# Tuning a nanobody against a Streptomyces NTF2-family protein

The target is a nuclear transport factor 2 family protein from Streptomyces. The site combines a helical surface rich in alanine and aromatic residues with neighboring strands and loops that carry several charges.

Target sequence: MAESDAEGRVGTGPLGTHPDHTAPLGTDPDGTDPVGTDLIGVVRRFNAAINDRNLDALASLMSDEHTFVDSEGGVVRGKPACLEAWRGFFAAFPDYRNTFDDLIVRGDVVAVRGYSVCSRPELAGPALWTARVSGAVVDEWRVYTDSPEVRREFGLPLPLPDA

Starting nanobody (VHH): QVQLVESGGGSVQAGGSLRLSCAASGSISSFKFLGWYRQAPGKQRELVAAIVLEDSTVYADFVKGRFTISRDNAKNTVYLQMNSLKPEDTAVYYCKASKYAFGFNVDGDGYWGQGTQVTVSS

Folding the sequences together gives this model.
């Protein structure tokens, strides 16, 4: 729902990823579904840090080898480099925000459909992201051009479902 | 391929001014990132100023209003006006251009000039 991530989105921001893992089972003590919620929680906190322009919070949510991959093939490797990229991005685009609409857990990856809001139209509109999560940190944050292929790969809702 | 050539460096006394120019061998109007970096001996290269998405400007905290970045698309040139120079501004200054708005990363995509020396004496 838009309310939970009303501070905006990161759609055309700096980075993206691949899934290749079975989910760690973070089932709450009664054996149901909280591990997916924990992964989603990490990713929602990552986005909240972006929307708040909070570099310290972002740093606490990045692994040391954190990688950003953008939708045009750019790669930023390592936590210090990624934080410097975010510092510049926040300074350049102070009204940028991401809103997450759908979050799907696929193994250790959270796939996200949503949109970005920004006064710069180049940075606004529908967006797709993935985050690879280990424990309480994000190993890779990736931005995708919105496409049916990416949505199908991660089970995200399609405007024209394959079925 | 685009080549970038910096000029306008030199020696100046503290409190003085310099204007750096970065001339591109091709059109700069398609670049989403145009920036100036500097590197002092023994230090890492650091962002000084950038223009992103044509008209959004970013300045490092140490600039404190002393420098102004600008562009002239007709001349394919980016400028850095440096006023109130201090000895700690002594460095090699580099121009960077990228087709990606996220060109803030020193190790990322982009085209770099060879640099121009700025020396500020007390």
């Amino acid at each position: 729902m838009a309310e939970s991530d009303a501070e905006g989105r990161v759609g055309t921001g700096p980075l993206g990823t691949h899934p290749d893992h079975t989910a760690p089972l973070g089932t709450d003590p009664d054996g149901t579904d909280p591990v997916g919620t924990d992964l989603i929680g990490v990713v929602r906190r990552f986005n909240a840090a972006i929307n708040d322009r909070n570099l310290d919070a972002l740093a606490s949510l990045m692994s040391d080898e954190h990688t950003f991959v953008d939708s045009e093939g750019g790669v930023v490797r390592g936590k210090p480099a990624c934080l410097e990229a975010w510092r510049g991005f926040f300074a350049a685009f102070p009204d940028y925000r991401n809103t997450f609409d759908d979050l799907i857990v696929r193994g250790d990856v959270v796939a996200v459909r949503g949109y970005s809001v920004c006064s710069r139209p180049e940075l606004a509109g529908p967006a797709l992201w993935t985050a690879r999560v280990s424990g309480a940190v994000v190993d890779e944050w990736r931005v995708y051009t919105d496409s049916p292929e990416v949505r199908r790969e991660f089970g995200l809702p399609l405007p024209l479902p394959d079925a | 391929q685009v080549q970038l050539v910096e000029s306008g460096g030199g020696s100046v006394q503290a409190g003085g001014s310099l204007r750096l120019s970065c001339a591109a061998s091709g059109s700069i109007s398609s670049f989403k990132f145009l920036g100036w970096y500097r590197q002092a001996p023994g230090k890492q290269r650091e962002l000084v100023a950038a223009i992103v998405l044509e008209d959004s400007t970013v300045y490092a905290d140490f600039v404190k209003g002393r420098f102004t970045i600008s562009r002239d698309n007709a001349k394919n040139t980016v400028y850095l006006q440096m006023n109130s120079l201090k000895p700690e501004d002594t460095a090699v200054y580099y121009c960077k251009a990228s087709k990606y708005a996220f060109g803030f990363n020193v190790d990322g995509d982009g085209y770099w000039g060879q640099g121009t020396q700025v020396t500020v004496s007390s």

Nothing here is measured in a lab: all structures and outcomes are computed predictions. Numbering runs sequentially along each chain, not by an antibody scheme. Each step mutates the parent sequence, meaning the best design so far.

## Step 1: S56→L

The binder's S56, in CDR2, hydrogen-bonds to the target's R120. Applied to this binder, S56→L is predicted to be strongly detrimental to binding. The variant has no reliable pose to inspect. Leucine cannot make that hydrogen bond, but its length and shape may matter more.

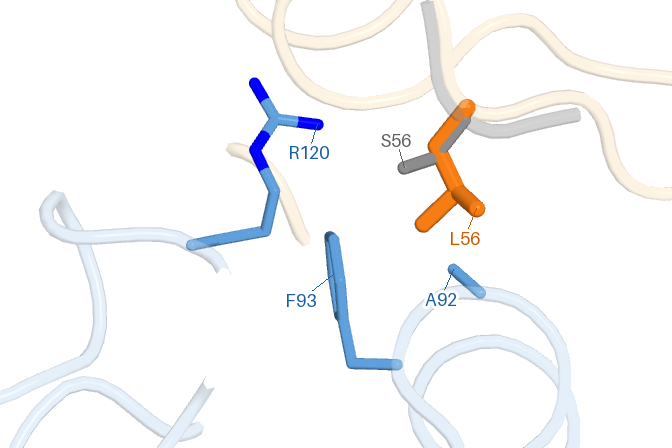
S56→L laid onto the parent's pose near A92, F93 and R120, with the old side chain gray, the new one orange and target residues blue. Each close-up shows one of several predicted models, with close polar atoms joined by dashes; some don't hold up in repeat predictions, and the text doesn't count them.

## Step 2: F102→N

In CDR3, F102 rests against the target's F89. Modeling suggests that, upon F102→N, the binder loses much of its affinity. No convincing complex emerges, probably because a small polar amide is a poor partner for an aromatic ring.

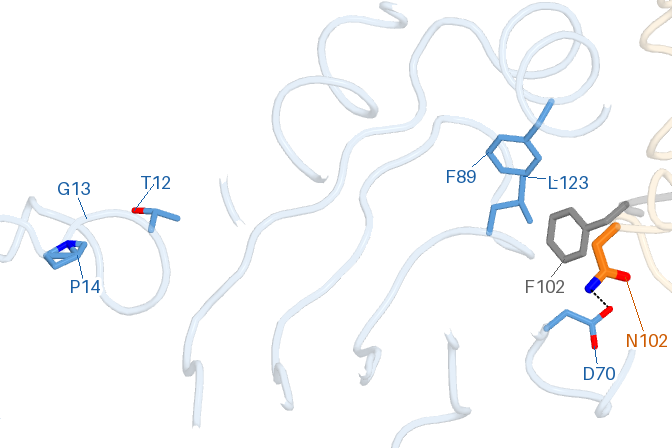
F102→N, with target residues including D70, F89 and L123.

## Step 3: F104→P

F104, also in CDR3, lies over the target's helical G88, where the lack of a side chain leaves room for a ring. With the parent sequence as the baseline, F104→P sharply lowers predicted affinity. The binder's placement becomes uncertain. Proline covers less surface and restricts the backbone, and either could upset the loop.

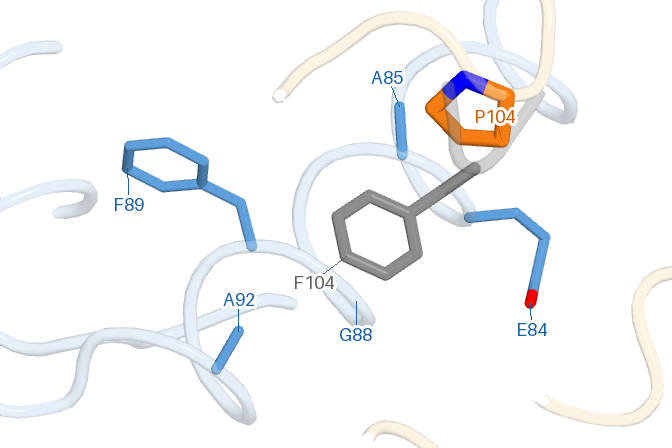
F104→P, with target residues including A85, G88 and F89.

## Step 4: N105→E

The binder's N105 only grazes the target's V76 and A81. Introducing N105→E greatly lowers predicted affinity and leaves no dependable pose. Such light contacts hardly explain the loss, though a negative charge may be unwelcome beside these nonpolar residues and the nearby E84.

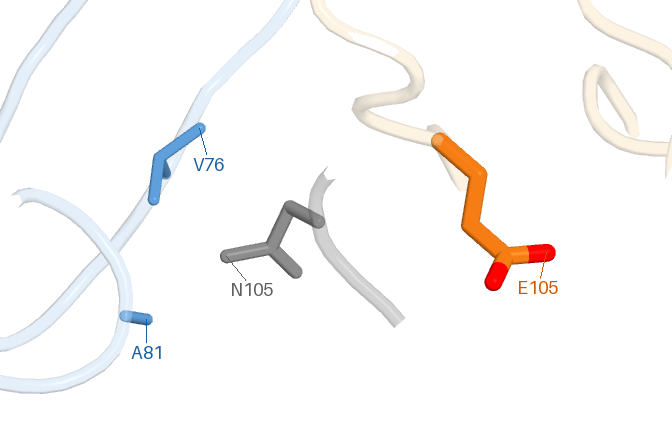
N105→E laid onto the parent's pose, beside target V76 and A81.

## Step 5: F102→S

This mutation replaces the binder ring that meets the target's F89 with a small hydroxyl side chain. F102→S is predicted to be very harmful to binding, and the complex cannot be modeled with confidence. Together with asparagine, serine suggests that this position needs a substantial hydrophobic group.

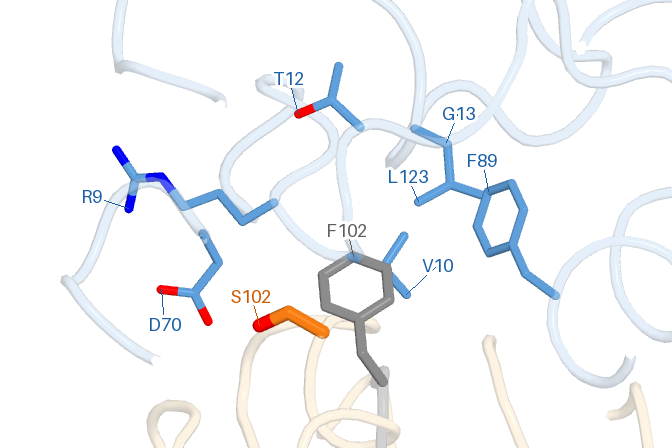
F102→S, with target residues including D70, F89 and L123.

## Step 6: F104→I

Here the binder's ring over target G88 gives way to a branched aliphatic group. Modeling suggests that, upon F104→I, the binder loses affinity, and its pose is unreliable. Isoleucine is hydrophobic too, so the missing feature may be a broad, flat face.

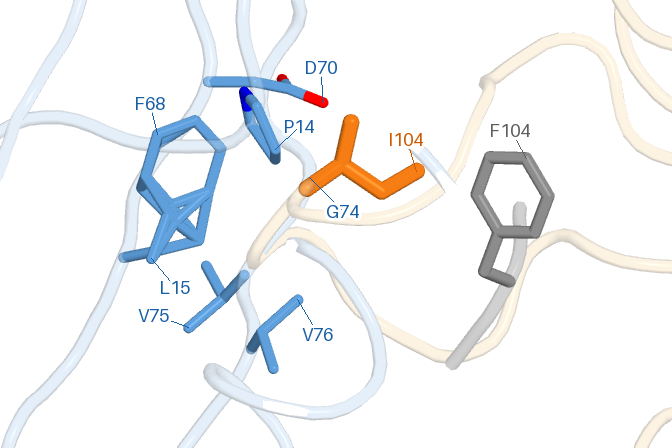
F104→I laid onto the parent's pose, with target residues including F68, D70 and V76.

## Step 7: A101→L

A101, in the binder's CDR3, has no consistent contact with the target. Against the parent sequence, A101→L raises predicted affinity by a large margin. The leucine reaches the target's F89 and F93, apparently filling hydrophobic space that alanine leaves empty. L101 joins the parent sequence.

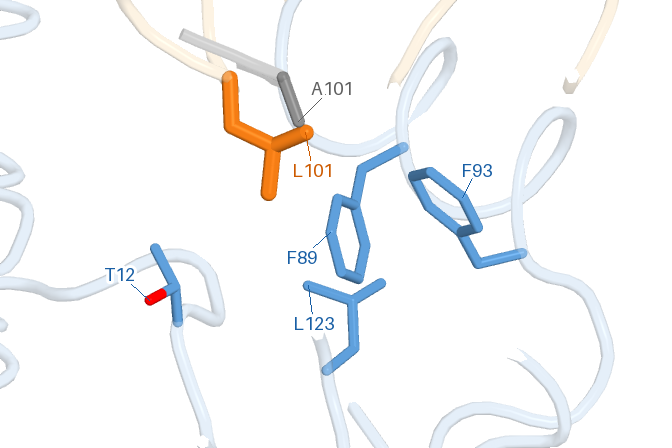
A101→L, with target T12, F89, F93 and L123.

## Step 8: L53→K and D55→W

In CDR2, L53 contacts the target's F93 and L123 and hydrogen-bonds to R120 through its backbone, while D55 forms a salt bridge with R120. Introducing L53→K and D55→W severely lowers predicted affinity, with no trustworthy pose. The pair puts a positive charge by a nonpolar patch and removes the arginine's acidic partner. Either could be responsible.

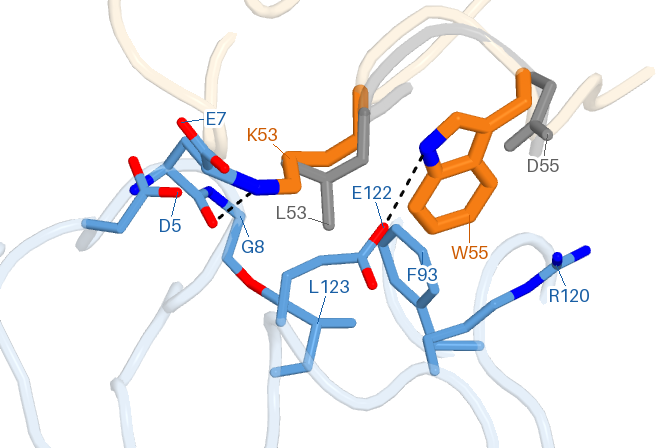
L53→K and D55→W, with target residues including F93, R120, E122 and L123.

## Step 9: F104→L and N105→D

In the current parent, F104 covers the target's A85 and G88, and N105 sits against V76 and A81. Together, F104→L and N105→D are predicted to be highly detrimental to binding.

The pose shifts: L104 meets V76 and A85, and D105 has no lasting contact. The binder's L53 picks up packing against R120, but F102 loses the target's W86. Both mutations resemble earlier setbacks, a lost ring at 104 and an acid at 105, so both may contribute.

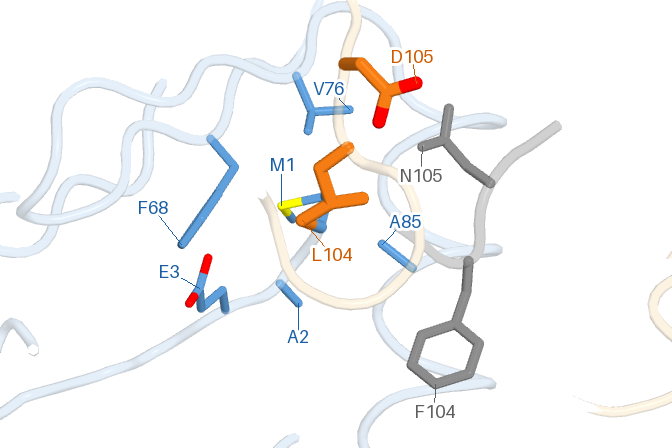
F104→L and N105→D, with the old binder laid onto the new pose and target residues including F68, V76 and A85.

## Step 10: D55→N

The binder's D55 pairs with the target's R120, and asparagine offers a similar shape without the charge. Modeling suggests that, upon D55→N, the binder roughly retains its affinity. N55 hydrogen-bonds to R120, while the binder's Y100 loses touch with G73. A neutral polar partner seems sufficient for this arginine, but with no clear gain, the parent keeps D55.

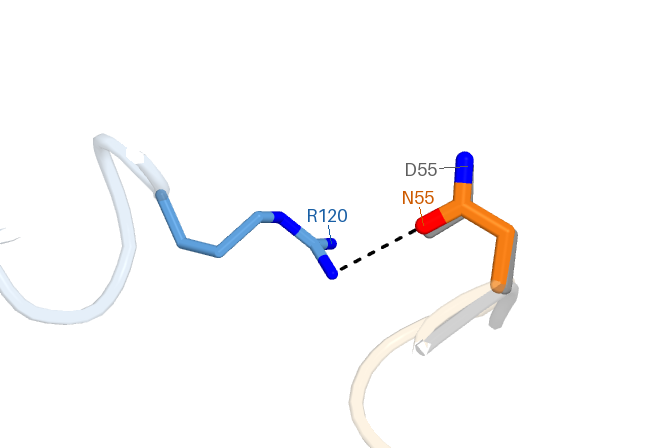
D55→N beside target R120.

## Step 11: L53→Q and F102→I

L53 meets the target's F93, L123 and, through its backbone, R120. F102 is now nestled among F68, A85, W86 and F89. Relative to the parent sequence, L53→Q with F102→I lowers predicted affinity drastically. No credible pose remains. Glutamine may be too polar, or isoleucine the wrong shape, and the two effects cannot be separated.

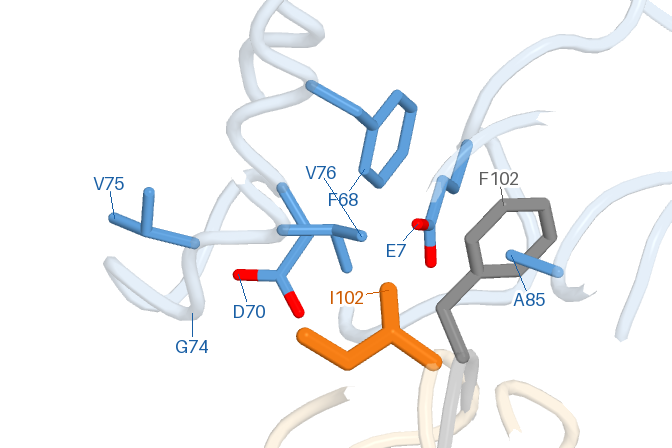
F102→I, with target residues including F68, V76 and A85.

## Step 12: S56→D

The binder's S56 touches the target's F93 as well as hydrogen-bonding to R120. Introducing S56→D lowers predicted affinity.

D56 keeps the F93 contact and packs against R120, forming a salt bridge. The binder's L53 gains packing on R120 and F104 gains F89, but L53 loses its backbone bond to R120 and its contact with L123. The new salt bridge seems to cost more in rearrangement than it returns.

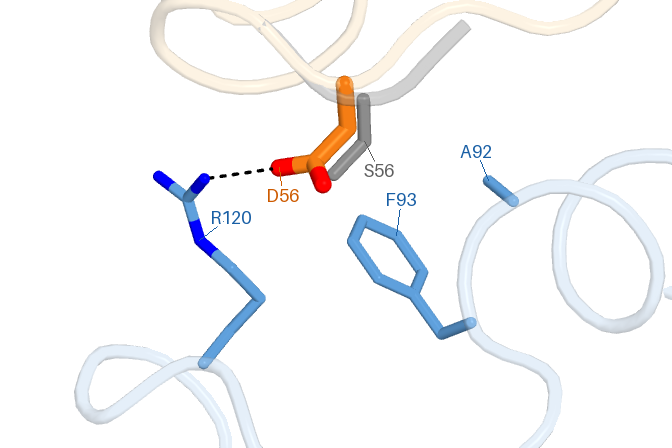
S56→D, with target A92, F93 and R120.

## Step 13: F102→M

The binder's F102 occupies the pocket lined by target F68, A85, W86 and F89. F102→M is predicted to be beneficial for binding. Methionine touches the same residues, so the contacts alone do not explain the gain. Its flexible, sulfur-containing chain may settle more easily among the aromatic rings. M102 is carried forward.

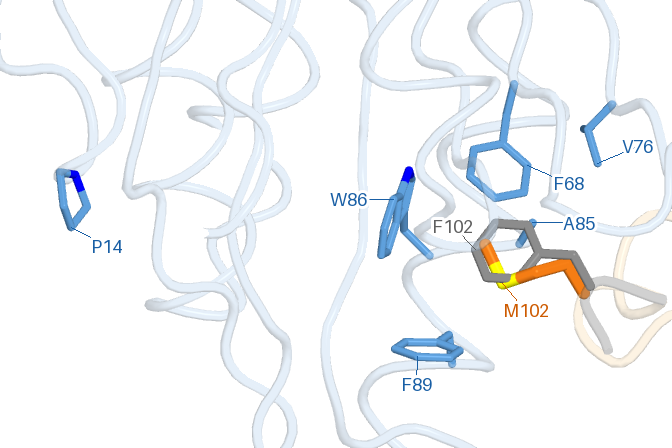
F102→M, with target residues including F68, A85, W86 and F89.

## Step 14: S56→V and F104→W

S56 contacts the target's F93 and R120, while F104 lies on A85 and G88. Modeling suggests that, upon S56→V and F104→W, the binder gains affinity.

V56 trades the hydrogen bond for packing against A92, F93 and R120. W104 keeps A85 and G88 and extends to F89 and A92, and the binder's L53 now reaches E122. Valine may fit where the longer leucine does not, and tryptophan plausibly covers the helix better, but neither is tested alone. Both enter the parent sequence.

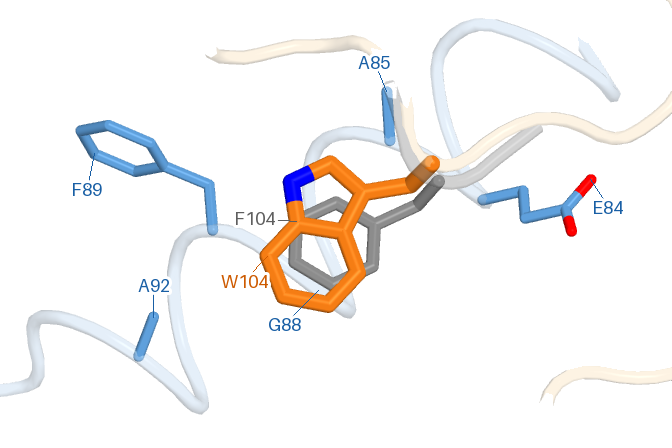
F104→W, with target residues including A85, G88, F89 and A92.

## Step 15: Y100→N

The binder's Y100, in CDR3, lies along the target's E72, G73 and G74. With the parent sequence as the baseline, Y100→N lowers predicted affinity. Asparagine only brushes D70, G74, V75 and V76, probably because it lacks the breadth to cover this glycine-rich stretch. Y100 stays.

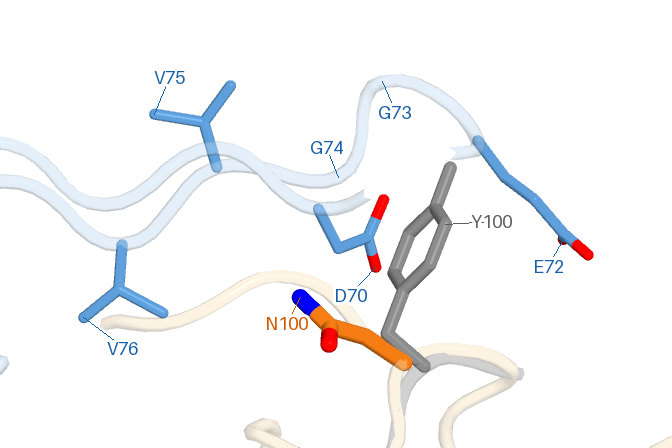
Y100→N, with target residues including D70, E72, G73 and G74.

## The resulting design

The best design overall comes from step 14 and carries S56→V, A101→L, F102→M and F104→W. Its interface is modeled with confidence, and it is predicted to bind far better than the starting nanobody.

Final sequence: QVQLVESGGGSVQAGGSLRLSCAASGSISSFKFLGWYRQAPGKQRELVAAIVLEDVTVYADFVKGRFTISRDNAKNTVYLQMNSLKPEDTAVYYCKASKYLMGWNVDGDGYWGQGTQVTVSS

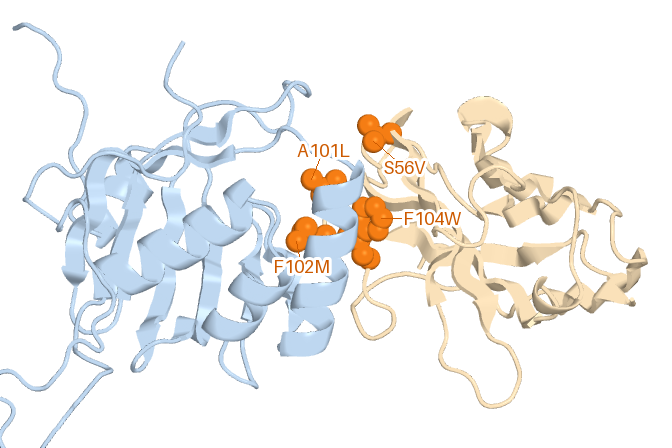
The final complex, with the target pale blue, the binder pale orange and the side chains that differ from the start as orange spheres.

## What this target wants

The predictions favor hydrophobic coverage centered on the target's F89 and F93. In CDR3, that means leucine at 101 to reach both rings, a sizable nonpolar residue at 102 (methionine over phenylalanine) for the pocket by F68 and W86, and a broad aromatic at 104 over G88. Tyrosine is preferred to asparagine at 100.

In CDR2, the modeled interface uses V52, L53, V56 and V58 to cover the target's A91 to F93 and L123. The target's R120 takes a backbone hydrogen bond from L53 and accepts either aspartate or asparagine at 55. From CDR1, K32 forms a salt bridge with the target's E72, though no step tests it.

The predictions disfavor small polar residues at binder position 102, proline or branched aliphatics at 104, acids at 105, and leucine or aspartate at 56. Polar replacements for L53 also look risky, although they appear only alongside other mutations.